Biochemist: One isoleucine dominates this site. It sits on a helix of the target, the DNA polymerase III alpha subunit from Oscillospiraceae (possibly only one domain of it), and four hydrophobic side chains of a nanobody crowd around it.
Target sequence: MMLDKLPGTALDFDERGASNAFSVIAPILDATGGLTLSQLATLTGLEGSTIQNWIKRGWVAPTVGKKYGERQVVRIMLINILRGTIKLEDIARLMEYINGEVDDLSDDIMHDTELYNLMCQMLTAMTRDNLHSREEIDEEIEKRLDRSFEGENRKRLRRVLLIMILGYRASYYRRMAENEFAELEYEY
Starting nanobody sequence: QVKLEESGGGSVQTGGSLRLTCAASGRLSKDYIMGWFRQAPGKEREFVSGIDWDLGNTGYADSVKGRFTISRDNAKNTVDLQMNSLKPEDTAIYYCAAFVFTREGTPRHTLLYWGQGTQVTVSS

Modelled complex:
């Protein structure tokens, strides 16, 4: 599976910064106050109305002003990756699963930006190494997940990462099949 | 296609000043965010400063705040980084970057462009 765009976006994937591509974007967002709705729609390939609806439904944190900061952008990108395969309500539940409630279990769970960057690193490595089986994916997750994550938090992160990787790949193959079908229609 | 070309790098003593310029050429929609990054030997590339071209919002990394100033010149399609009170820690290759959001009437997408980099060396 070849990665030619930053997952969840229409941004070309630059090999010089491939493993940490969002880490380039995030500081610029912070420094300039975020993206406008038009810029975010262009980045993600989503309609502005779709983005606004996700905020209205509570799946993305509301903005303070008219611009979308790192928190909103990353969450939208994560939803955009999975929405072709997993229902939006279930994506929201998945995100709550790793963030938990306010109590102690939520204190050590990974932020959306860290989760996104880790997923991108894994997708890059698995594409380079041609890893496909669930067992190979599990091994890659275990290899990359920081040893400081233990117990229940580690179990949750492993399951979420597995679901995200499988969801991304399912969406990728679905788009390939749809594209091949579209080629048939032009021939007839 | 957009091309970015940095200039103004060089060697300077501690406390000195340099002005970097990034010239953007090619098809520009004015809907872009530009920034400066730097990379010292053996370290990861780090953010220095950024500017939203249309809105004019600017920002800086904490390590350079108060010493560096980013500005734009609409007529020349350039972004400048004025670097004052330079320290040996500022020694690095400085890269210009641009996130370009395509115009209406072309396929919508975001493109990330990098310059080739310019060396800044600050001696003690």
């Amino acid at each position: 599976m070849m990665l030619d765009k930053l997952p969840g976006t229409a941004l070309d994937f630059d090999e010089r910064g491939a493993s940490n591509a969002f880490s380039v974007i995030a500081p610029i967002l912070d420094a300039t106050g975020g993206l406008t709705l038009s810029q975010l729609a262009t980045l993600t390939g989503l309609e502005g109305s779709t983005i606004q609806n996700w905020i209205k439904r509570g799946w993305v944190a509301p903005t303070v002003g008219k611009k979308y900061g790192e928190r909103q952008v990353v969450r939208i990108m994560l939803i955009n990756i999975l929405r072709g395969t997993i229902k939006l309500e279930d994506i929201a539940r998945l995100m709550e699963y790793i963030n938990g409630e306010v109590d102690d279990l939520s204190d050590d769970i990974m932020h959306d930006t860290e989760l996104y960057n880790l997923m991108c690193q894994m997708l890059t490595a698995m594409t380079r190494d041609n890893l496909h089986s669930r067992e190979e994916i599990d091994e890659e997750i275990e290899k990359r997940l920081d040893r400081s994550f233990e117990g229940e938090n580690r179990k949750r992160l492993r399951r979420v990462l597995l679901i995200m990787i499988l969801g991304y790949r399912a969406s990728y193959y679905r788009r390939m099949a749809e594209n091949e079908f579209a080629e048939l229609e032009y021939e007839y | 296609q957009v091309k970015l070309e940095e200039s103004g790098g060089g060697s300077v003593q501690t406390g000195g000043s340099l002005r970097l310029t990034c010239a953007a050429s090619g098809r520009l929609s004015k809907d872009y965010i530009m920034g400066w990054f730097r990379q010292a030997p053996g370290k990861e590339r780090e953010f220095v400063s950024g500017i939203d071209w249309d809105l004019g919002n600017t920002g800086y990394a904490d390590s350079v705040k108060g010493r560096f100033t980013i500005s734009r010149d609409n007529a020349k399609n350039t972004v400048d980084l004025q670097m004052n009170s330079l320290k040996p820690e500022d020694t690095a290759i400085y890269y210009c970057a641009a996130f370009v959001f395509t115009r209406e009437g072309t396929p919508r997408h975001t493109l990330l462009y990098w310059g080739q980099g310019t060396q800044v060396t600050v001696s003690s």
Which residues are these?

Structural biologist: The isoleucine is the target's Ile28. In the starting design it meets the binder's Ile33 from CDR1, Phe37 and Phe47 from the framework, and Phe99 from CDR3. Polar contacts lie around that greasy centre: the binder's Asp52 forms a salt bridge with the target's Lys67, and Trp114 hydrogen-bonds to the target's Asp14. Numbering runs sequentially along each chain, not by an antibody scheme. Structures and binding outcomes alike are computational estimates from the predicted interface; none has been measured.

Biochemist: Start with a pair, Thr58Ser in CDR2 and Arg108Lys in CDR3. What do they do to the binder's affinity for the target?

Structural biologist: They are predicted to raise it, so both carry forward. The contacts don't show why. Arg108 had hydrogen-bonded to the backbone of the target's Leu46, and Lys108 gives that up for light contact with Ala10 and Thr42. Residue 58 grazes Ala31 before and after. The pair can't be separated, so neither substitution earns the credit.

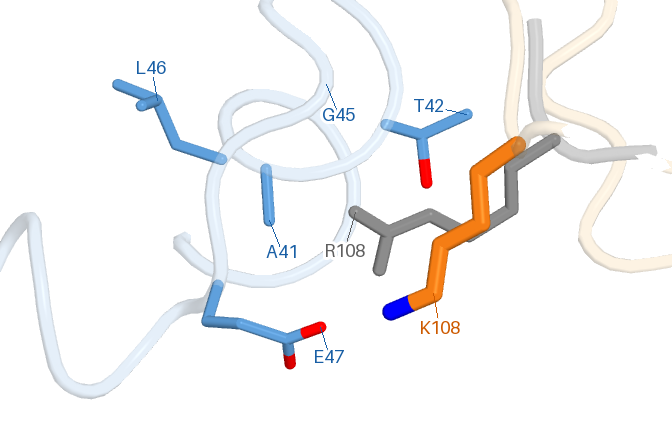
Close-up of Arg108Lys with the target's Ala41, Thr42, Gly45, Leu46 and Glu47; the old side chain is gray, the new one orange and the target's residues blue. Only one of the repeated predictions is pictured each time, with dashes for its possible hydrogen bonds; the description keeps to bonds found in a majority of the models.

Biochemist: Next, Ile33Leu in CDR1 together with Asn57Ser in CDR2. How does that variant bind compared with the current lead?

Structural biologist: It is modelled as binding more tightly, and it becomes the current lead. Leu33 stays against the target's Ile28, as Ile33 did. Asn57 had packed against Thr32, whereas the side chain of Ser57 hydrogen-bonds to the backbone of Thr32 and to Lys67. Those new polar contacts may help, but the two substitutions came together, so that remains an inference.

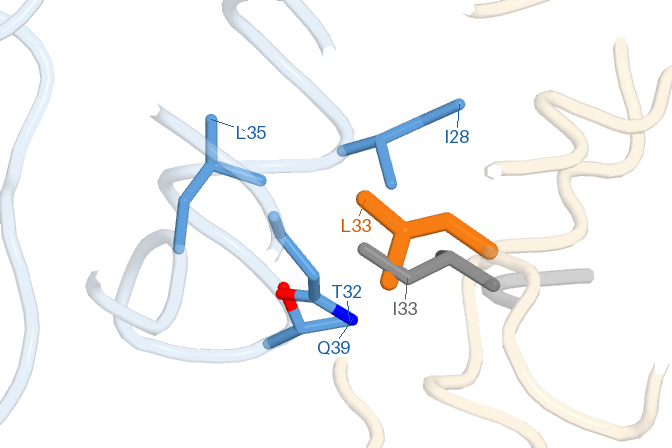
Close-up of Ile33Leu with the target's Ile28, Thr32, Leu35 and Gln39.

Biochemist: Now Gly59Leu in CDR2 with Phe101Leu in CDR3. Is binding lower or higher?

Structural biologist: Much lower, by prediction, and the current lead stands. In the lead, the backbone of Gly59 hydrogen-bonds to the backbone of the target's Ala31, while Phe101 lies against Gln39 and Thr42. For the variant, the model settles on no reliable binding mode, so there are no new contacts to read. A bulky side chain at 59 may crowd the spot beside Ala31, but the loss of the aromatic ring at 101 could matter too.

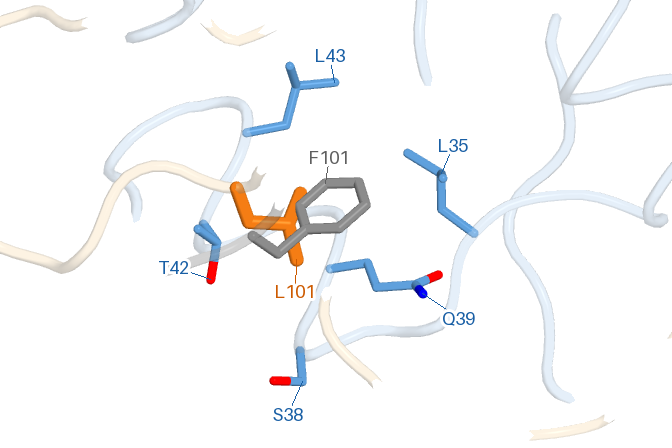
Close-up of Phe101Leu, laid onto the earlier design's pose, with the target's Leu35, Ser38, Gln39, Thr42 and Leu43.

Biochemist: Phe101 changes again, to serine, alongside Ser58Met. What happens to affinity?

Structural biologist: It is predicted to fall sharply, and neither substitution is kept. Ser101 does find polar partners: its side chain hydrogen-bonds to the backbone of the target's Ser38 and to Thr42, and it still rests on Gln39. Nearby, however, Phe99 leaves Val24 and Ile28 and moves onto Leu43. The likely reading is that the new hydrogen bonds don't repay the lost hydrophobic packing. Met58 only brushes Ala31, as Ser58 did, though its share of the loss can't be isolated.

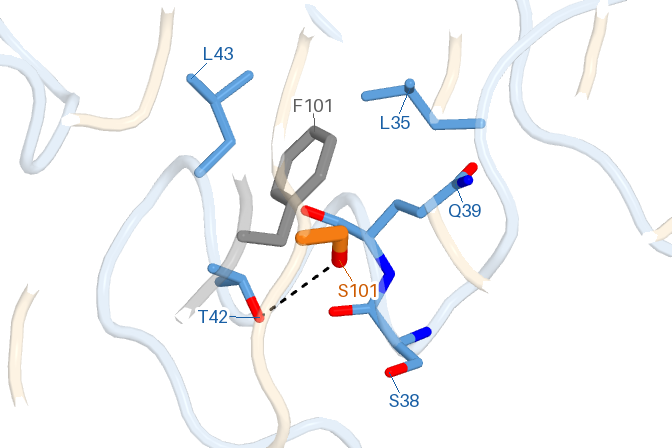
Close-up of Phe101Ser with the target's Leu35, Ser38, Gln39, Thr42 and Leu43.

Biochemist: Take a single substitution, Thr110Met in CDR3. How does this variant bind compared with the current lead?

Structural biologist: More weakly, according to the model, so Thr110 stays. Both side chains pack against the target's Leu11 and Leu43. The threonine also hydrogen-bonds to the backbone of Leu43, and methionine, with no hydroxyl, loses that bond. This was the only substitution, so the missing hydrogen bond is a reasonable explanation.

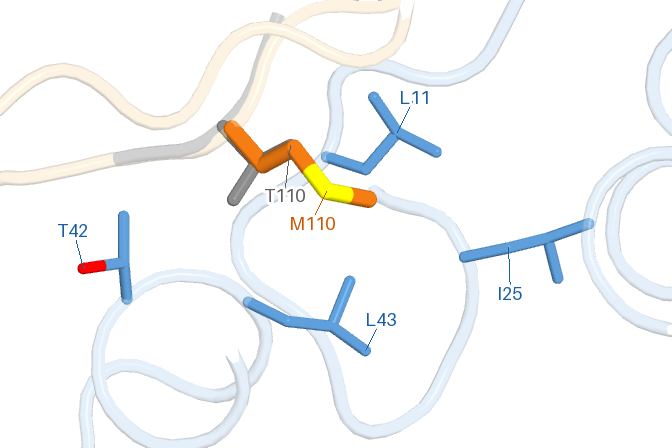
Close-up of Thr110Met with the target's Leu11, Ile25, Thr42 and Leu43.

Biochemist: Then Gly50Glu in CDR2 with Arg103Tyr in CDR3. Is the predicted binding lower or higher?

Structural biologist: Far lower, and the lead is unchanged. Gly50 sits lightly against the target's Ala31 and Thr32, and Arg103 just reaches Ser38. The variant's placement on the target is too uncertain to give contacts. Glutamate brings both bulk and charge to a snug position, which could be the problem, but the tyrosine can't be ruled out.

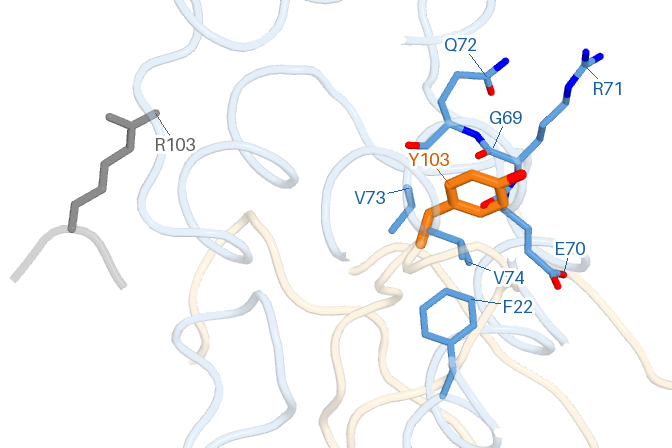
Close-up of Arg103Tyr, laid onto the earlier design's pose, with the target's Phe22, Gly69, Glu70, Arg71, Gln72, Val73 and Val74.

Biochemist: Gly59 comes up again, as Gly59Phe, paired with Lys108Asn. What does that do to affinity?

Structural biologist: It is expected to lower it greatly, so both positions revert. Gly59 makes the backbone hydrogen bond to the target's Ala31, and Lys108 merely skims Thr42. Again no trustworthy pose emerges. Phenylalanine is large for a place where glycine sits so close to the target, which makes it the likelier culprit, though the pair doesn't prove it.

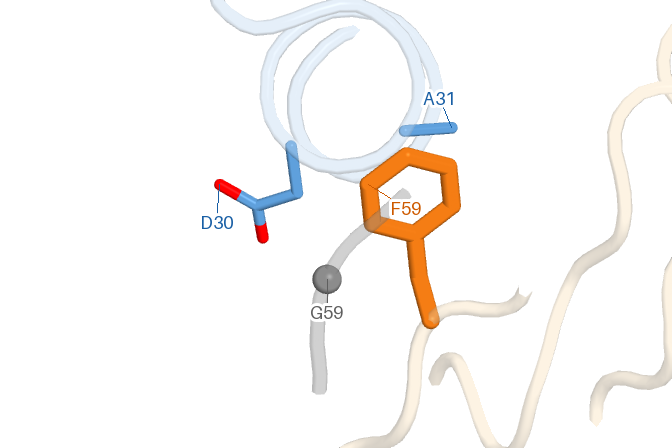
Close-up of Gly59Phe with the target's Asp30 and Ala31.

Biochemist: Consider Ser58Pro in CDR2 and Leu112Asp in CDR3. How does the variant compare with the current lead?

Structural biologist: It is predicted to bind far more weakly, and it is dropped. In the lead, Leu112 lies lightly near the target's Leu11 and Asp14, and Ser58 near Ala31. The variant has no dependable modelled contacts. An aspartate at 112 would put a negative charge near the target's own Asp14, so repulsion is plausible, but the proline may contribute.

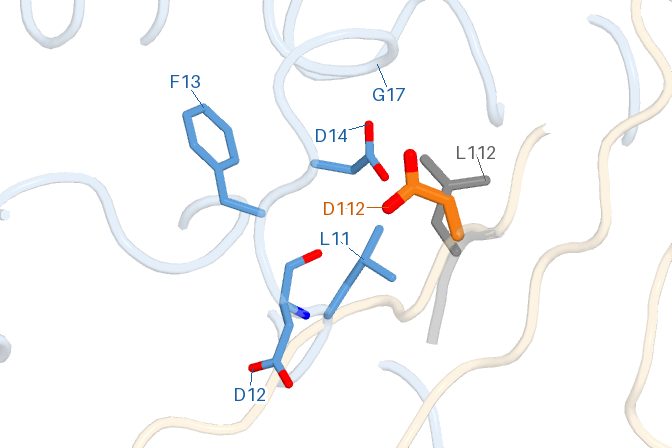
Close-up of Leu112Asp, laid onto the earlier design's pose, with the target's Leu11, Asp12, Phe13, Asp14 and Gly17.

Biochemist: Now Gly59Pro with Phe99Asn in CDR3. Is binding higher or lower?

Structural biologist: Much lower, the model says, and the lead holds. Phe99 is buried among the target's Leu11, Val24, Ile25 and Ile28, while Gly59 keeps its backbone bond to Ala31. With both replaced, the binding mode can no longer be assigned. Polar asparagine suits that greasy pocket poorly, but position 59 changed as well, so the blame stays shared.

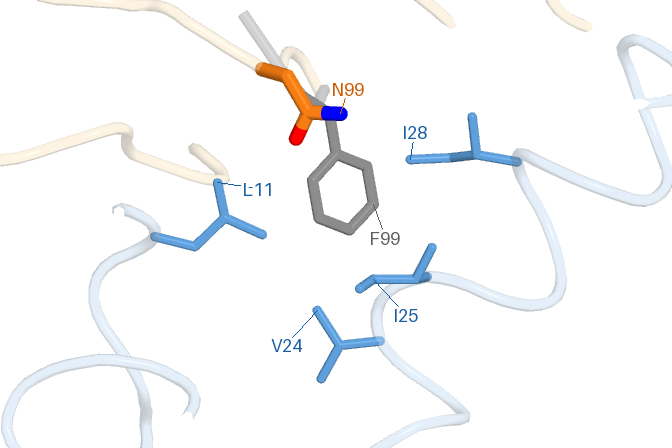
Close-up of Phe99Asn with the target's Leu11, Val24, Ile25 and Ile28.

Biochemist: A different replacement at the same place, Phe99Leu, comes with Ser58Thr. What does it do to affinity?

Structural biologist: Nothing meaningful; affinity is predicted to hold steady, and the current lead is retained. Leu99 touches only the target's Ile25, fewer residues than Phe99 did. Elsewhere, Phe101 gains Leu35 and Leu112 gains Val24, while Ser57 loses its hydrogen bond to the backbone of Thr32. Leucine is still hydrophobic, which may be why the site tolerates it. Thr58 grazes Ala31 just as serine did.

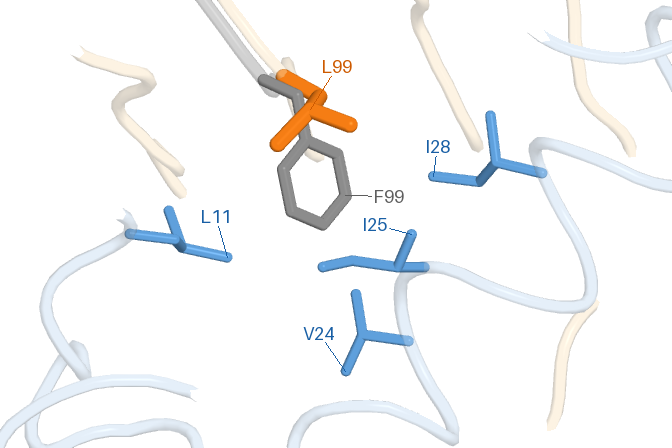
Close-up of Phe99Leu with the target's Leu11, Val24, Ile25 and Ile28.

Biochemist: And Phe99Arg, with Ser57Gln in CDR2? How does that variant bind?

Structural biologist: Far more weakly than the current lead, by prediction, so neither substitution is adopted. Phe99 fills the hydrophobic pocket, and Ser57 hydrogen-bonds to the target's Lys67 and to the backbone of Thr32. The variant yields no pose worth interpreting. A positive charge among Leu11, Val24, Ile25 and Ile28 is a likely cause, with the glutamine's effect unknown.

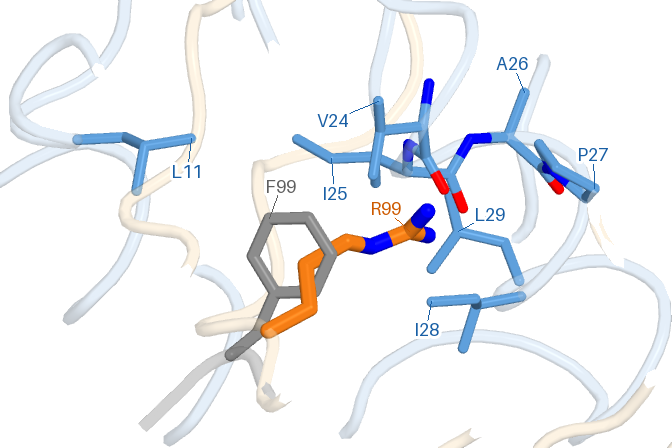
Close-up of Phe99Arg, laid onto the earlier design's pose, with the target's Leu11, Val24, Ile25, Ala26, Pro27, Ile28 and Leu29.

Biochemist: Gly59 now changes alone, and to something small: Gly59Ser. Is binding lower or higher?

Structural biologist: Much lower, as modelled, and glycine stays. With no partner substitution, the effect belongs to position 59 itself. Gly59 pairs backbone to backbone with the target's Ala31, and the serine variant has no confidently predicted contacts at all. The probable reason is that there is little room here for any side chain, even a small one.

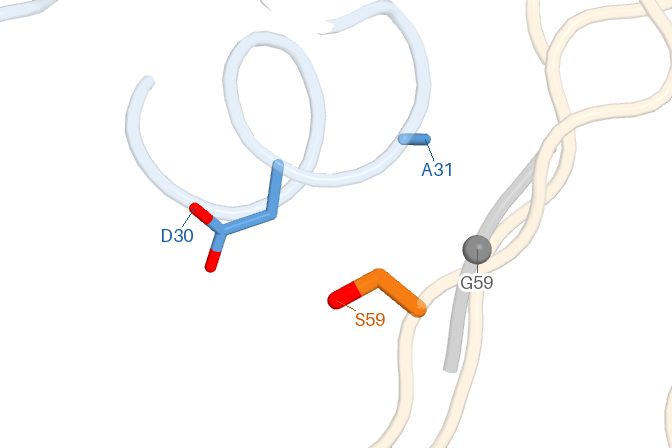
Close-up of Gly59Ser with the target's Asp30 and Ala31.

Biochemist: Back to CDR1 with Leu33Phe, plus Arg103Gly in CDR3. What happens to affinity?

Structural biologist: It is predicted to drop, so the lead is unchanged. Phe33 actually reaches more of the target, covering Ile28, Thr32 and Leu35 where Leu33 met only Ile28. Yet its neighbours lose out: Ser57 its hydrogen bond to the backbone of Thr32, Gly59 its bond to Ala31, and Phe99 its contact with Val24. The larger ring may push the interface out of register. Arg103 had only skimmed Ser38, and Gly103 makes no lasting contact, but its part isn't isolated.

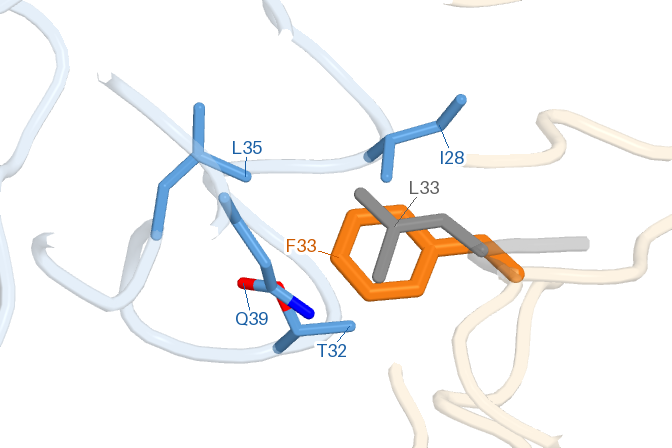
Close-up of Leu33Phe with the target's Ile28, Thr32, Leu35 and Gln39.

Biochemist: Next, Lys30Ser in CDR1 and His109Thr in CDR3. How does this variant bind compared with the current lead?

Structural biologist: More tightly, by prediction, and it becomes the new lead. The direct contacts explain little. Residue 30 has no stable contact with the target either way, and Thr109 only touches Thr42, where His109 also reached Ala10. Nearby, the side chain of Thr110 gains a hydrogen bond to the backbone of Thr42, while Asp31 loses one to Gln39. Which substitution matters is unresolved.

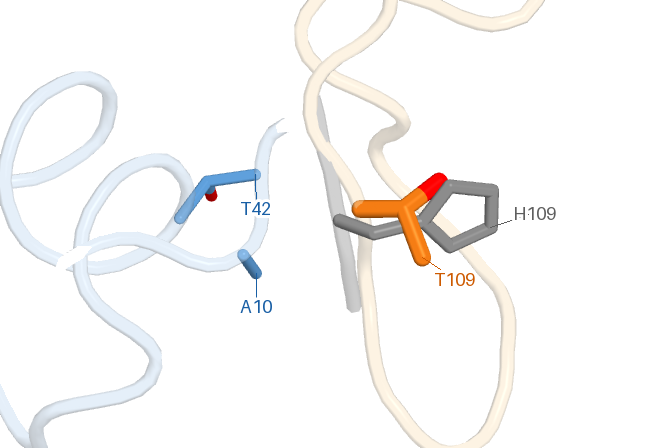
Close-up of His109Thr with the target's Ala10 and Thr42.

Biochemist: Now Leu55Asp in CDR2, on its own. Is the predicted binding higher or lower?

Structural biologist: Higher, and Asp55 carries forward. Leu55 had only light contact with the target's Thr36 and Lys67, whereas Asp55 forms a salt bridge with Lys67. Ser57 gives up its hydrogen bonds to Lys67 and to the backbone of Thr32 in exchange. Opposite charges meeting is the natural explanation, and no other substitution clouds it.

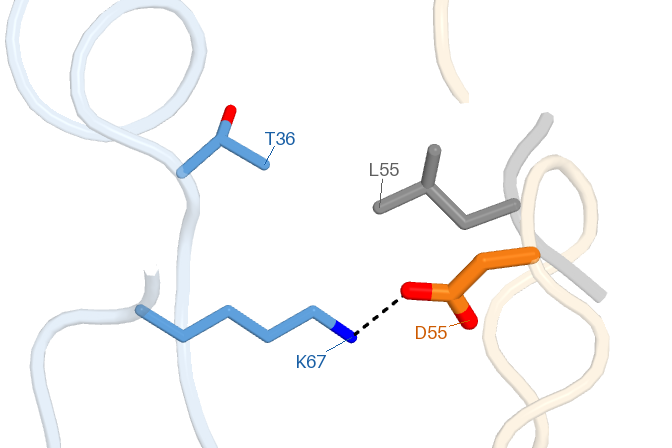
Close-up of Leu55Asp with the target's Thr36 and Lys67.

Biochemist: Then Leu33Asn with Ser57Glu. What do they do to affinity?

Structural biologist: They are predicted to lower it severely, and both are rejected. Leu33 packs against the target's Ile28 and Leu35; Asn33 makes only glancing contact with those two and Thr32. Glu57 still rests on Thr32. The whole pose shifts, Phe99 leaves Val24 and Ile28, and Thr110 loses its hydrogen bond to the backbone of Thr42. A polar side chain at 33 probably weakens the hydrophobic centre, though Glu57 may share the blame.

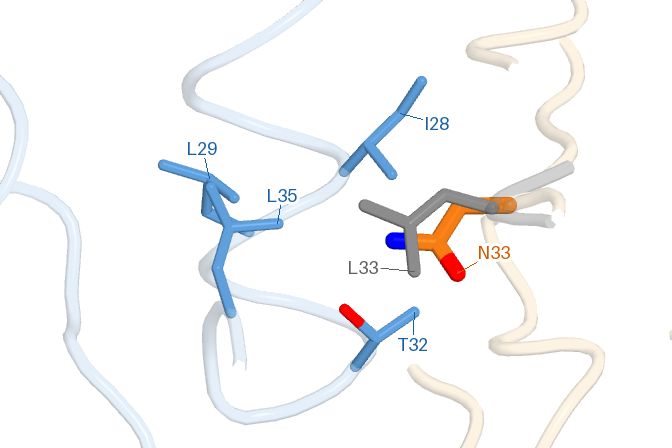
Close-up of Leu33Asn with the target's Ile28, Leu29, Thr32 and Leu35.

Biochemist: And Asp31Tyr in CDR1, alone? How does it compare with the current lead?

Structural biologist: It is modelled as the weaker binder, so Asp31 remains. The contacts alone would suggest otherwise: Asp31 packs against the target's Gln39, while Tyr31 covers Gln39 and Ser38 and hydrogen-bonds to Ser38. Nothing in the contacts accounts for the loss.

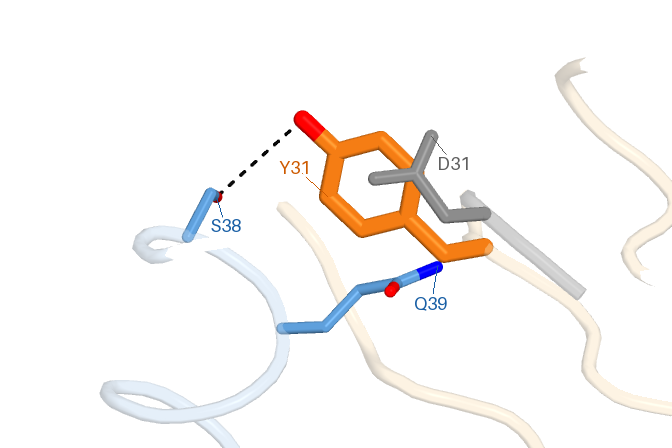
Close-up of Asp31Tyr with the target's Ser38 and Gln39.

Biochemist: So which design finishes best?

Structural biologist: The one that took in Leu55Asp. Relative to the start it carries Lys30Ser, Ile33Leu, Leu55Asp, Asn57Ser, Thr58Ser, Arg108Lys and His109Thr, and it is predicted to bind far better.
Final nanobody sequence: QVKLEESGGGSVQTGGSLRLTCAASGRLSSDYLMGWFRQAPGKEREFVSGIDWDDGSSGYADSVKGRFTISRDNAKNTVDLQMNSLKPEDTAIYYCAAFVFTREGTPKTTLLYWGQGTQVTVSS

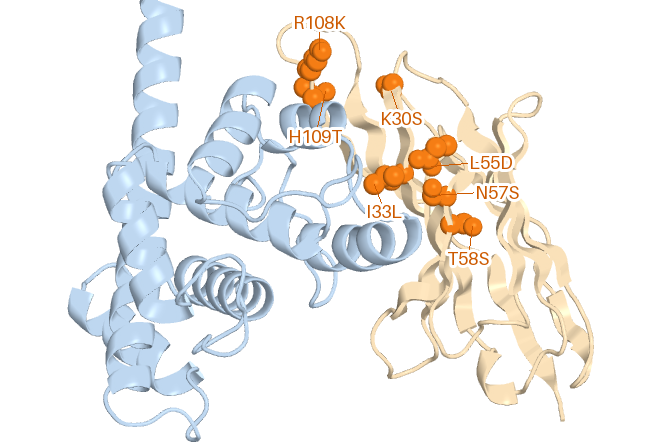
The whole final complex, with the target in pale blue, the binder in pale orange, and the side chains that differ from the start as orange spheres.

Biochemist: What, then, does this target want from a binder?

Structural biologist: The predictions favor a hydrophobic centre facing Ile28 and its neighbours. Phe37 and Phe47 help form it and were never varied. Position 33 favors a mid-sized aliphatic side chain: leucine came in with a gain, while phenylalanine and asparagine came with losses, always alongside another substitution. Position 99 needs to be hydrophobic; leucine roughly matches phenylalanine, while asparagine and arginine appeared only in variants that fared far worse. Phe101 is best kept, since leucine and serine both coincided with large losses, though never alone.

Around that centre, the chemistry becomes specific. Lys67 rewards acidic partners, with Asp55 the clearest case, next to Asp52. Thr110 should keep its hydroxyl for the target's backbone. Position 59 should stay glycine: leucine, phenylalanine, proline and serine all came with severe predicted losses, and serine did so alone. Asp31 is also better left in place, for reasons the contacts don't reveal.

What to avoid, then, is any side chain at 59, polar or charged groups in the pocket around Ile28, and, more tentatively, a negative charge at 112 near the target's Asp14. More contacts at one position are no guarantee either, as Phe33 and Tyr31 both show.